Biochemist: A tyrosine on a target loop, met by both helices of the binder, marks this site. The target is a Burkholderiaceae gamma-butyrobetaine hydroxylase-like N-terminal domain-containing protein.

Its sequence is: MTAPTELVLDHAARALTLRWADGGTQRIDYARLRRACPCAACRALRRRGMVVVAPADLTLAGVEPVGYGICVAFGDGHARGIYPWAYLAELRDDGENAPIDASCADV

The starting 81-residue minibinder is: GQERIPISEEDAKNLKKMFELYKKWFKEGDYKSKKEIKDFLEEFEDDYKYHKKMVEEFGVSTKEMEKYYKDLKKEIESAIN

Structure prediction before any mutation:
């Protein structure tokens, strides 16, 4: 797994684009990033069968590279998520052909 | 507006940043009891195990990561004792 060469934050569209080293690009909405947050608290919620909810208009306060991934701070104040590059790459695969949580009611 | 953040080879190898963030979060905390510090330590240790696994899958040595972990764990533990 190789790190991307560039991140693009499109704040108007509320989406993050990763430009992978192999030339591939991947686009993830901020709300999808929030729902997929892998911080300890969000992981604990998912282990309990709970769904993290994010509004479609969620803003992103900042992104900080941390070597093997990024730390993302959201406009709702949630800022402890560190997203490894491998985890981000898998988000595209899981939801590629449907809206985030298209199966709805992931409890 | 678009914001572009280049990722250099040096940035992609910087494993220390996670621990700088955890140290910042530890220092920002307003702890009312030793139990709250213990709770923070448990969260940190859980996240460390998760991220160590992810770094290993990334194909990068975790030797420096273990050093940073031990150093910060000691600092947090000294606040409990």
């Amino acid at each position: 797994m190789t790190a991307p060469t560039e991140l693009v934050l499109d704040h108007a569209a509320r989406a993050l684009t990763l430009r992978w080293a192999d030339g591939g690009t991947q686009r993830i909405d901020y709300a999808r990033l929030r729902r997929a947050c892998p911080c300890a608290a969000c992981r604990a919620l998912r282990r309990r069968g709970m769904v993290v909810v994010a509004p479609a208009d969620l803003t992103l306060a900042g992104v900080e590279p941390v070597g093997y991934g990024i730390c993302v701070a959201f406009g709702d104040g949630h800022a402890r998520g560190i997203y490894p590059w491998a985890y981000l790459a898998e988000l595209r695969d899981d939801g590629e052909n449907a809206p985030i949580d298209a199966s709805c009611a992931d409890v | 507006g678009q914001e572009r953040i280049p990722i250099s080879e040096e940035d992609a190898k910087n494993l220390k940043k996670m621990f700088e963030l955890y140290k910042k979060w530890f220092k920002e905390g307003d702890y009312k009891s030793k139990k709250e510090i213990k709770d923070f330590l448990e969260e940190f240790e859980d996240d460390y195990k998760y991220h160590k696994k992810m770094v290993e899958e990334f194909g990068v040595s975790t030797k420096e990561m273990e050093k940073y972990y031990k150093d910060l764990k000691k600092e947090i533990e000294s606040a409990i004792n």

Structural biologist: All structures and binding effects here are predicted, not measured. Each mutant is compared with the parent sequence, the best design so far. Edited residues belong to the binder, and the partners they touch to the target.

Biochemist: What about p.Arg4Lys, p.Lys13Ile and p.His51Gln?

Structural biologist: Arg4 salt-bridges target Glu6, Lys13 grazes Gly67, and His51 contacts Tyr68 and Ile82. Predicted binding is weaker. Despite new bonds to the target backbone, the salt bridge and a hydrogen bond to Tyr68 disappear; either loss may contribute.

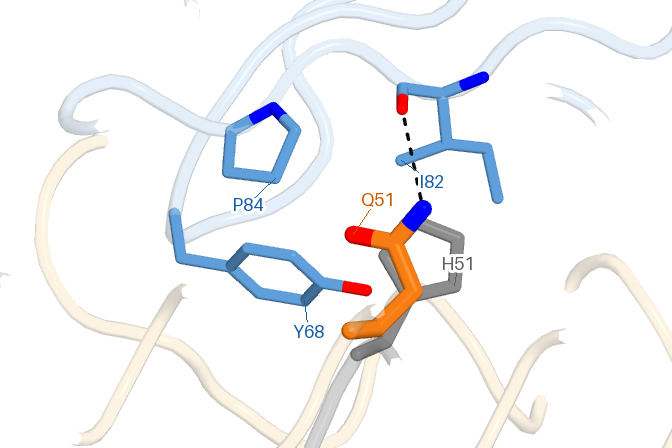
Binder p.His51Gln is shown with the old side chain gray, the new orange, and target Tyr68, Ile82 and Pro84 blue. The close-ups each come from a single predicted structure, whose polar contacts are dashed; the text counts only contacts that most of the models share.

Biochemist: And p.Ile5Tyr, p.Asp46Gln and p.Phe58Tyr?

Structural biologist: Ile5 touches target Leu9, Asp46 salt-bridges Arg43, and Phe58 meets Met1, Thr2 and Trp85. The set is predicted to be neutral. Tyr5 adds Val63 and Tyr58 shifts toward Ala86, perhaps offsetting the lost salt bridge.

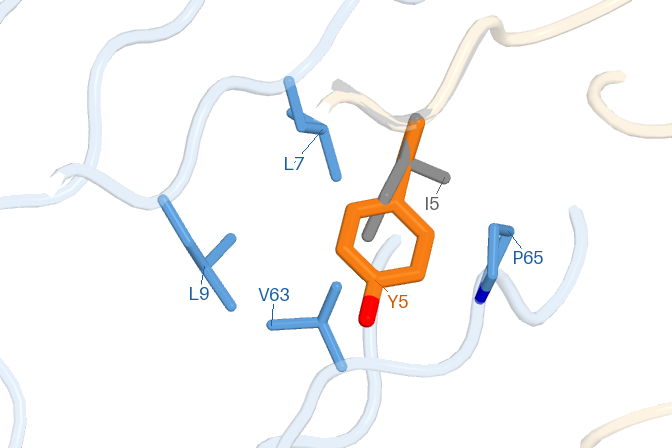
Binder p.Ile5Tyr appears beside target Leu7, Leu9 and Val63.

Biochemist: What of p.Glu3His, p.Ile5Val and p.Trp25Arg?

Structural biologist: Glu3 and Ile5 pair with a target strand, while Trp25 rests against Cys71 and Arg80. Predicted binding is essentially unchanged. Strand pairing survives, plausibly because it uses backbone atoms, and Arg25 exchanges the Cys71 contact for a hydrogen bond to Arg80's backbone.

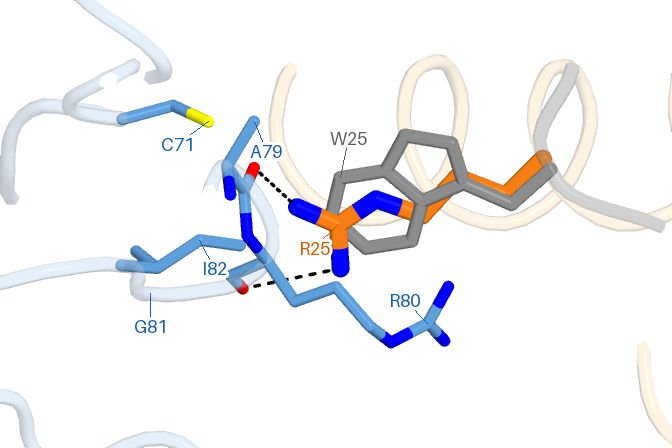
Binder p.Trp25Arg appears with target Cys71 and Arg80.

Biochemist: How about p.Lys17Ile, p.Glu43Arg and p.Val55Ser?

Structural biologist: Lys17 and Glu43 salt-bridge target Glu64 and Arg80, respectively, and Val55 touches Tyr68. These edits are predicted to be harmless. All those interactions vanish, suggesting they are dispensable here.

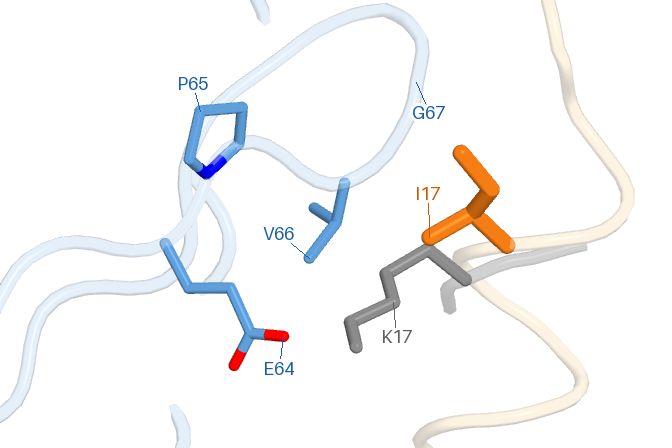
Binder p.Lys17Ile sits near target Glu64 and Val66.

Biochemist: What does p.Met18Leu do?

Structural biologist: Met18, in the first helix, leans on target Ile82. The edit is predicted to strengthen binding greatly, and joins the parent sequence. Leu18 keeps that contact, while binder Ala12 gains Trp85 and binder His51 loses Tyr68. Less flexible than methionine, leucine may seat the helix and preceding loop better.

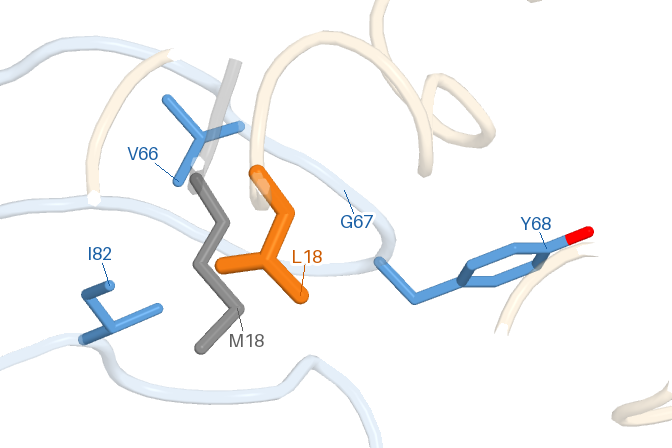
Binder p.Met18Leu appears among target Val66, Tyr68 and Ile82.

Biochemist: And p.Lys13Ile alone?

Structural biologist: Loop residue Lys13 now touches target Tyr68 and shares a backbone hydrogen bond with Gly67. This mutant is predicted to bind far worse. Ile13 only skims both, so a branched hydrophobic side chain may suit this loop poorly.

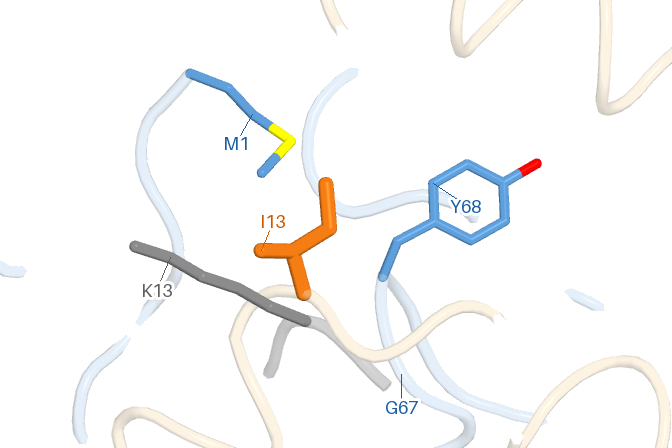
Binder p.Lys13Ile is drawn with target Met1, Gly67 and Tyr68.

Biochemist: What about p.Lys13Thr with p.His51Leu?

Structural biologist: Lys13 has those same partners, and His51, in the second helix, touches target Ile82. Predicted binding is stronger, so both edits carry forward. Thr13 keeps Tyr68 without the Gly67 bond, and Leu51 spans Ile82 and Pro84. Leucine plausibly suits that nonpolar patch, though neither edit is isolated.

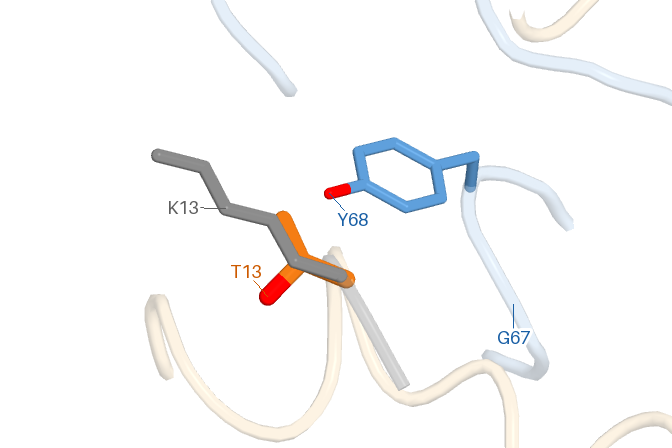
Binder p.Lys13Thr lies beside target Gly67 and Tyr68.

Biochemist: How do p.Pro6Asn, p.Glu43Phe and p.Tyr50Arg fare?

Structural biologist: Pro6 brushes target Thr5 and Glu6, Glu43 touches Ala40, and Tyr50 covers Pro38, Arg43 and Pro84. The combination is predicted to be very harmful. Phe43 shifts to Arg80, while Arg50 gains bonds to the backbone but leaves Pro84 and may be repelled by Arg43.

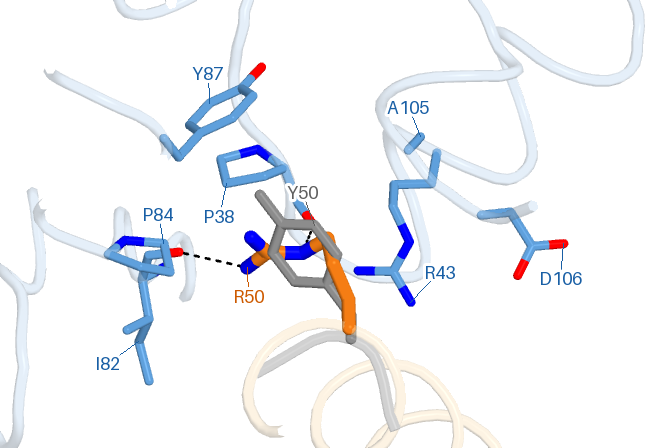
Binder p.Tyr50Arg appears among target Pro38, Arg43 and Pro84.

Biochemist: And p.Ile7Leu?

Structural biologist: Ile7, just beyond the binder's strand, contacts target Pro4 through Leu7, plus Pro65. Predicted binding holds steady. The leucine retains the backbone bond to Thr5 and trades Glu6 for Trp85, apparently an equivalent fit.

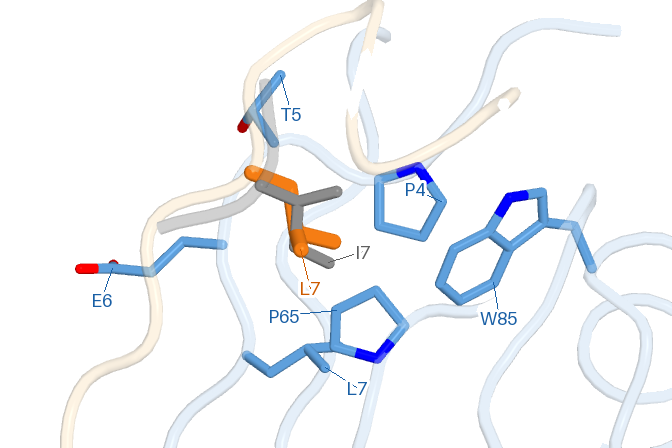
Binder p.Ile7Leu is shown with target Thr5, Pro65 and Trp85.

Biochemist: What of p.Arg4Val, p.Thr13Val and p.Trp25Glu?

Structural biologist: Arg4 salt-bridges target Glu6, Thr13 touches Tyr68, and Trp25 covers Cys71, Arg80 and Ile82. Together they are predicted to weaken binding sharply. Val13 regains the Gly67 bond and Glu25 salt-bridges Arg80, but the Glu6 bridge and tryptophan packing are gone. Those losses, or a hydrophobic residue at 13, could be responsible.

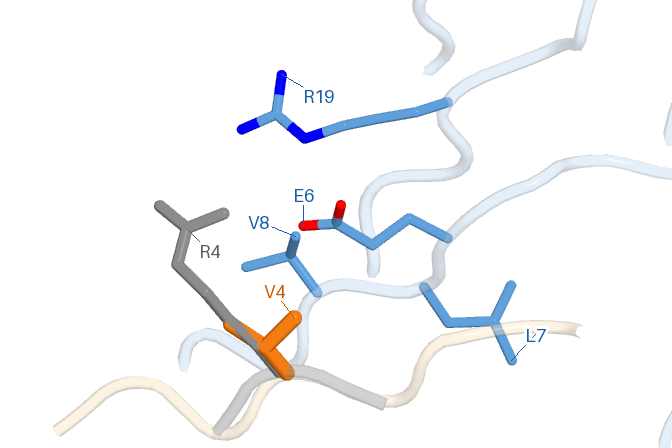
Binder p.Arg4Val sits near target Glu6, Val8 and Arg19.

Biochemist: What does p.Asp11Leu do?

Structural biologist: Loop residue Asp11 scarcely reaches target Pro65, Val66 and Gly67. The edit is predicted to be deleterious. Leu11 settles against Pro65, but binder Ile5 and Lys17 lose packing, hinting that the loop disturbs its neighbours.

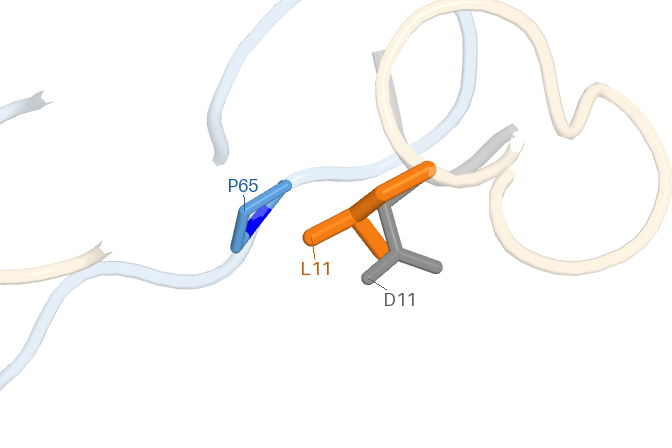
Binder p.Asp11Leu appears beside target Pro65.

Biochemist: And p.Leu18Val, p.Trp25Asp and p.Phe58Thr?

Structural biologist: Leu18 touches target Val66, Gly67 and Ile82; Trp25 covers the Cys71 patch; Phe58 meets the N-terminus, Tyr68 and Trp85. Predicted binding is much weaker. Val18 retains only Ile82, Asp25 salt-bridges Arg80, and Thr58 hardly reaches Met1. The combined loss of hydrophobic bulk is a likely cause.

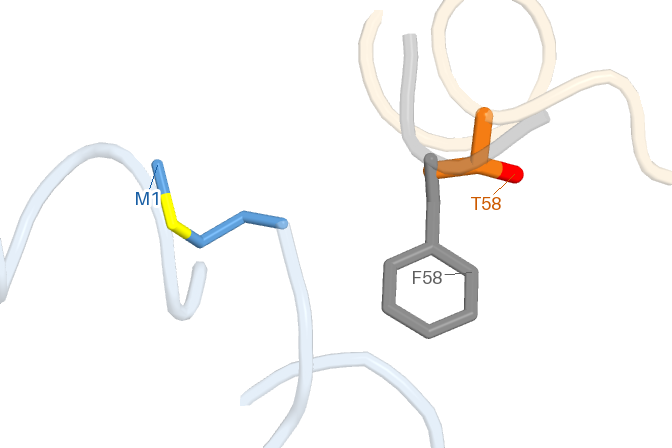
Binder p.Phe58Thr appears near target Met1, with the old binder overlaid on the new pose.

Biochemist: What about p.Tyr50Arg alone?

Structural biologist: Tyr50 lies across target Pro38, Arg43 and Pro84. The mutant is predicted to bind worse. Arg50 bonds to Ile82's backbone but loses Pro84 and puts positive charge beside Arg43, suggesting an uncharged ring fits better.

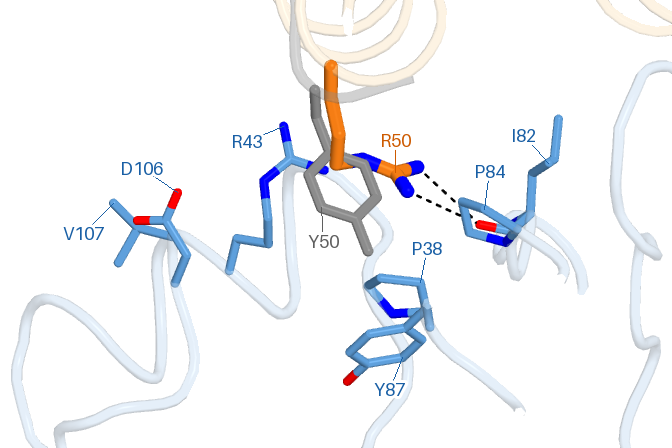
Binder p.Tyr50Arg is drawn with target Arg43, Ile82 and Pro84.

Biochemist: And p.Met54Trp?

Structural biologist: Met54, in the second helix, touches target Pro84, Ala86 and Tyr87. The edit is predicted to be neutral. Trp54 also reaches Glu90, but binder Tyr50 loses Pro84, perhaps cancelling any gain.

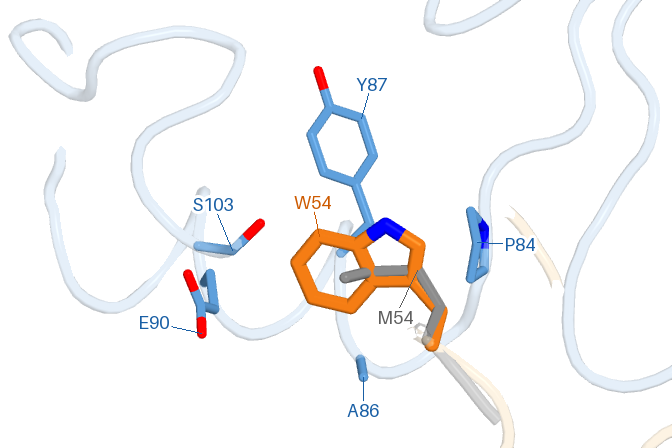
Binder p.Met54Trp appears with target Pro84, Tyr87 and Glu90.

Biochemist: How about p.Ile5Leu with p.Met54Phe?

Structural biologist: Ile5 contacts target Leu7 and Leu9, and Met54 the Pro84 patch. Predicted binding stays about level. Both replacements keep those partners, so these positions seem to accept varied hydrophobic shapes.

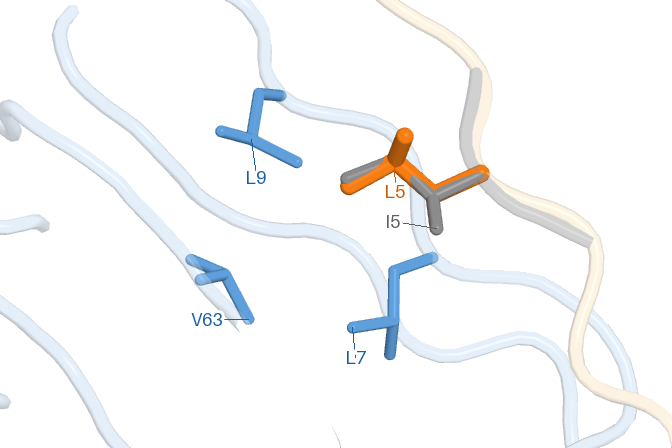
Binder p.Ile5Leu lies beside target Leu7, Leu9 and Val63.

Biochemist: What of p.Thr13Lys, p.Trp25Arg and p.Tyr50Phe?

Structural biologist: Thr13 touches target Tyr68, Trp25 the Cys71 patch, and Tyr50 Pro38, Arg43 and Pro84. The set is predicted to be beneficial, giving a new parent sequence. Lys13 restores the Gly67 bond, Arg25 bonds to the backbone of Ala79 and Arg80 despite the nearby like charge, and Phe50 adds Tyr87. Any of these may contribute.

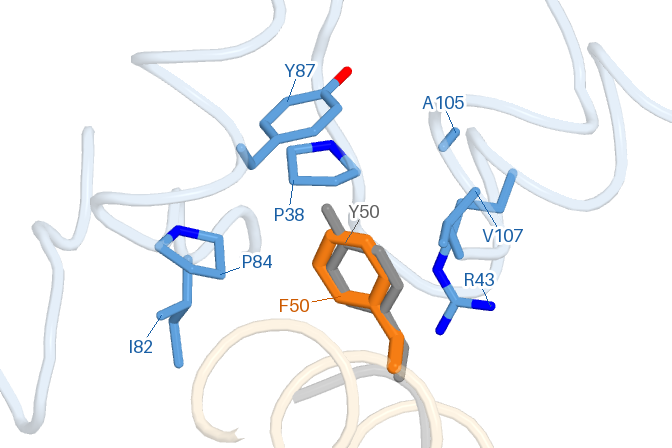
Binder p.Tyr50Phe appears among target Pro38, Arg43, Pro84 and Tyr87.

Biochemist: And p.Arg25Trp with p.Met54Trp?

Structural biologist: Arg25 holds that target backbone, and Met54 touches the Pro84 patch and Val107. Predicted binding is about the same. Trp25 recovers Cys71 and Ile82, while Trp54 trades Val107 for Glu90. Packing may substitute for hydrogen bonding at 25.

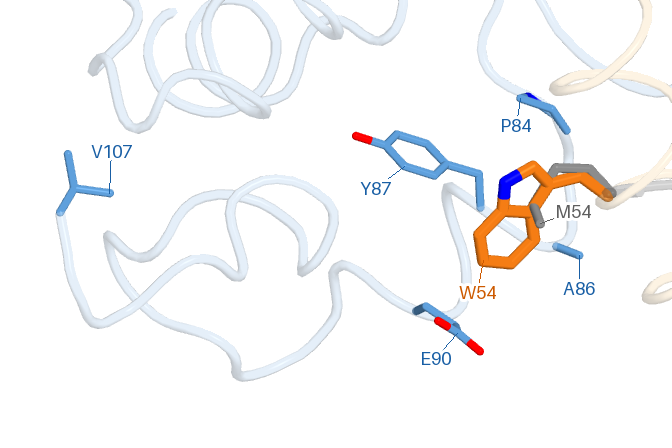
Binder p.Met54Trp is shown with target Pro84, Glu90 and Val107.

Biochemist: What about p.Gln2Lys with p.Val60Ala?

Structural biologist: Gln2, on the strand, touches target Val8 and Asp10; Val60, in a loop, touches Tyr68. The pair is predicted to be harmless. Both keep their partners, which probably explains the tolerance.

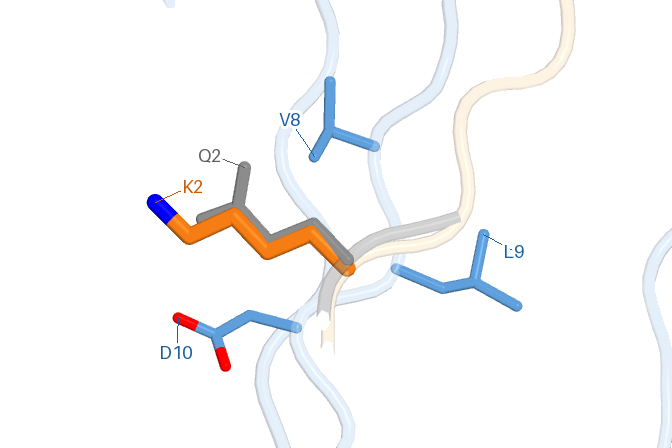
Binder p.Gln2Lys sits beside target Val8, Leu9 and Asp10.

Biochemist: And p.Tyr22Met with p.Val60Ala?

Structural biologist: Tyr22, in the first helix, touches target Ile82, and Val60 meets Tyr68. Predicted binding hardly moves. Ala60 keeps Tyr68 while Met22 nearly lets go of Ile82, suggesting that contact is secondary.

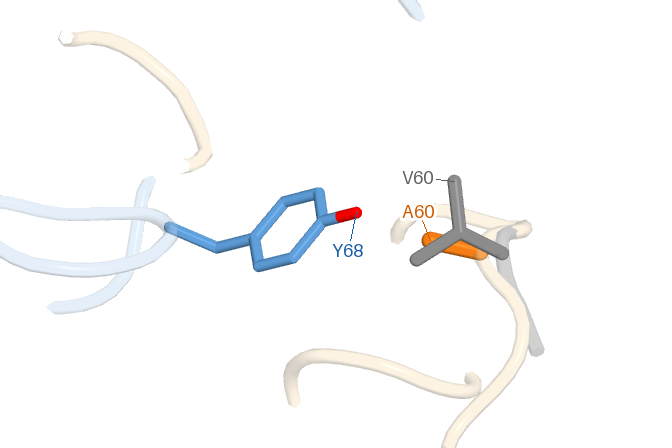
Binder p.Val60Ala appears beside target Tyr68.

Biochemist: Which design is best overall?

Structural biologist: The one carrying p.Met18Leu, p.Trp25Arg, p.Tyr50Phe and p.His51Leu, with lysine restored at 13. It is predicted to bind far better than the start, and its interface is modelled confidently.

Its sequence is: GQERIPISEEDAKNLKKLFELYKKRFKEGDYKSKKEIKDFLEEFEDDYKFLKKMVEEFGVSTKEMEKYYKDLKKEIESAIN

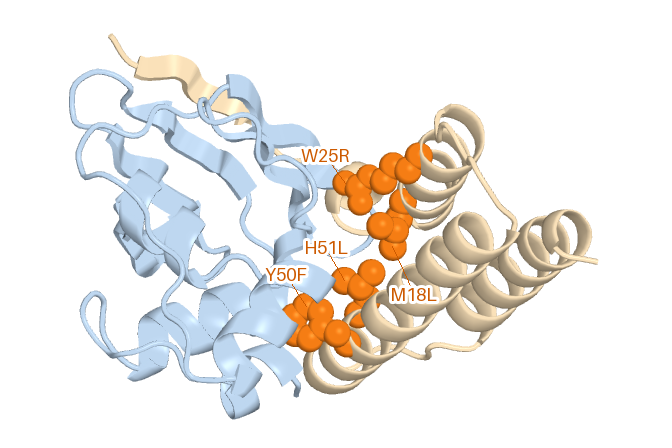
The final complex shows the target pale blue, the binder pale orange, and side chains differing from the start as orange spheres.

Biochemist: So what does this target want from a binder?

Structural biologist: The predictions favor a strand paired with target Thr5 through Leu9, and helices presenting hydrophobic side chains around target Tyr68, Ile82, Pro84 and Trp85. On the binder, Leu18 has the clearest support, and lysine or threonine suits 13, as an aromatic ring does 50. Evidence for Arg4, Leu51, an aromatic at 58, and tryptophan or arginine at 25 comes only from combined edits. Positions 5, 7 and 54 accept alternative hydrophobic residues.

The predictions disfavor binder Leu11, Ile13 and Arg50 individually. Less certainly, they argue against acidic residues at 25, even with a salt bridge to target Arg80, and against shrinking binder positions 18 and 58.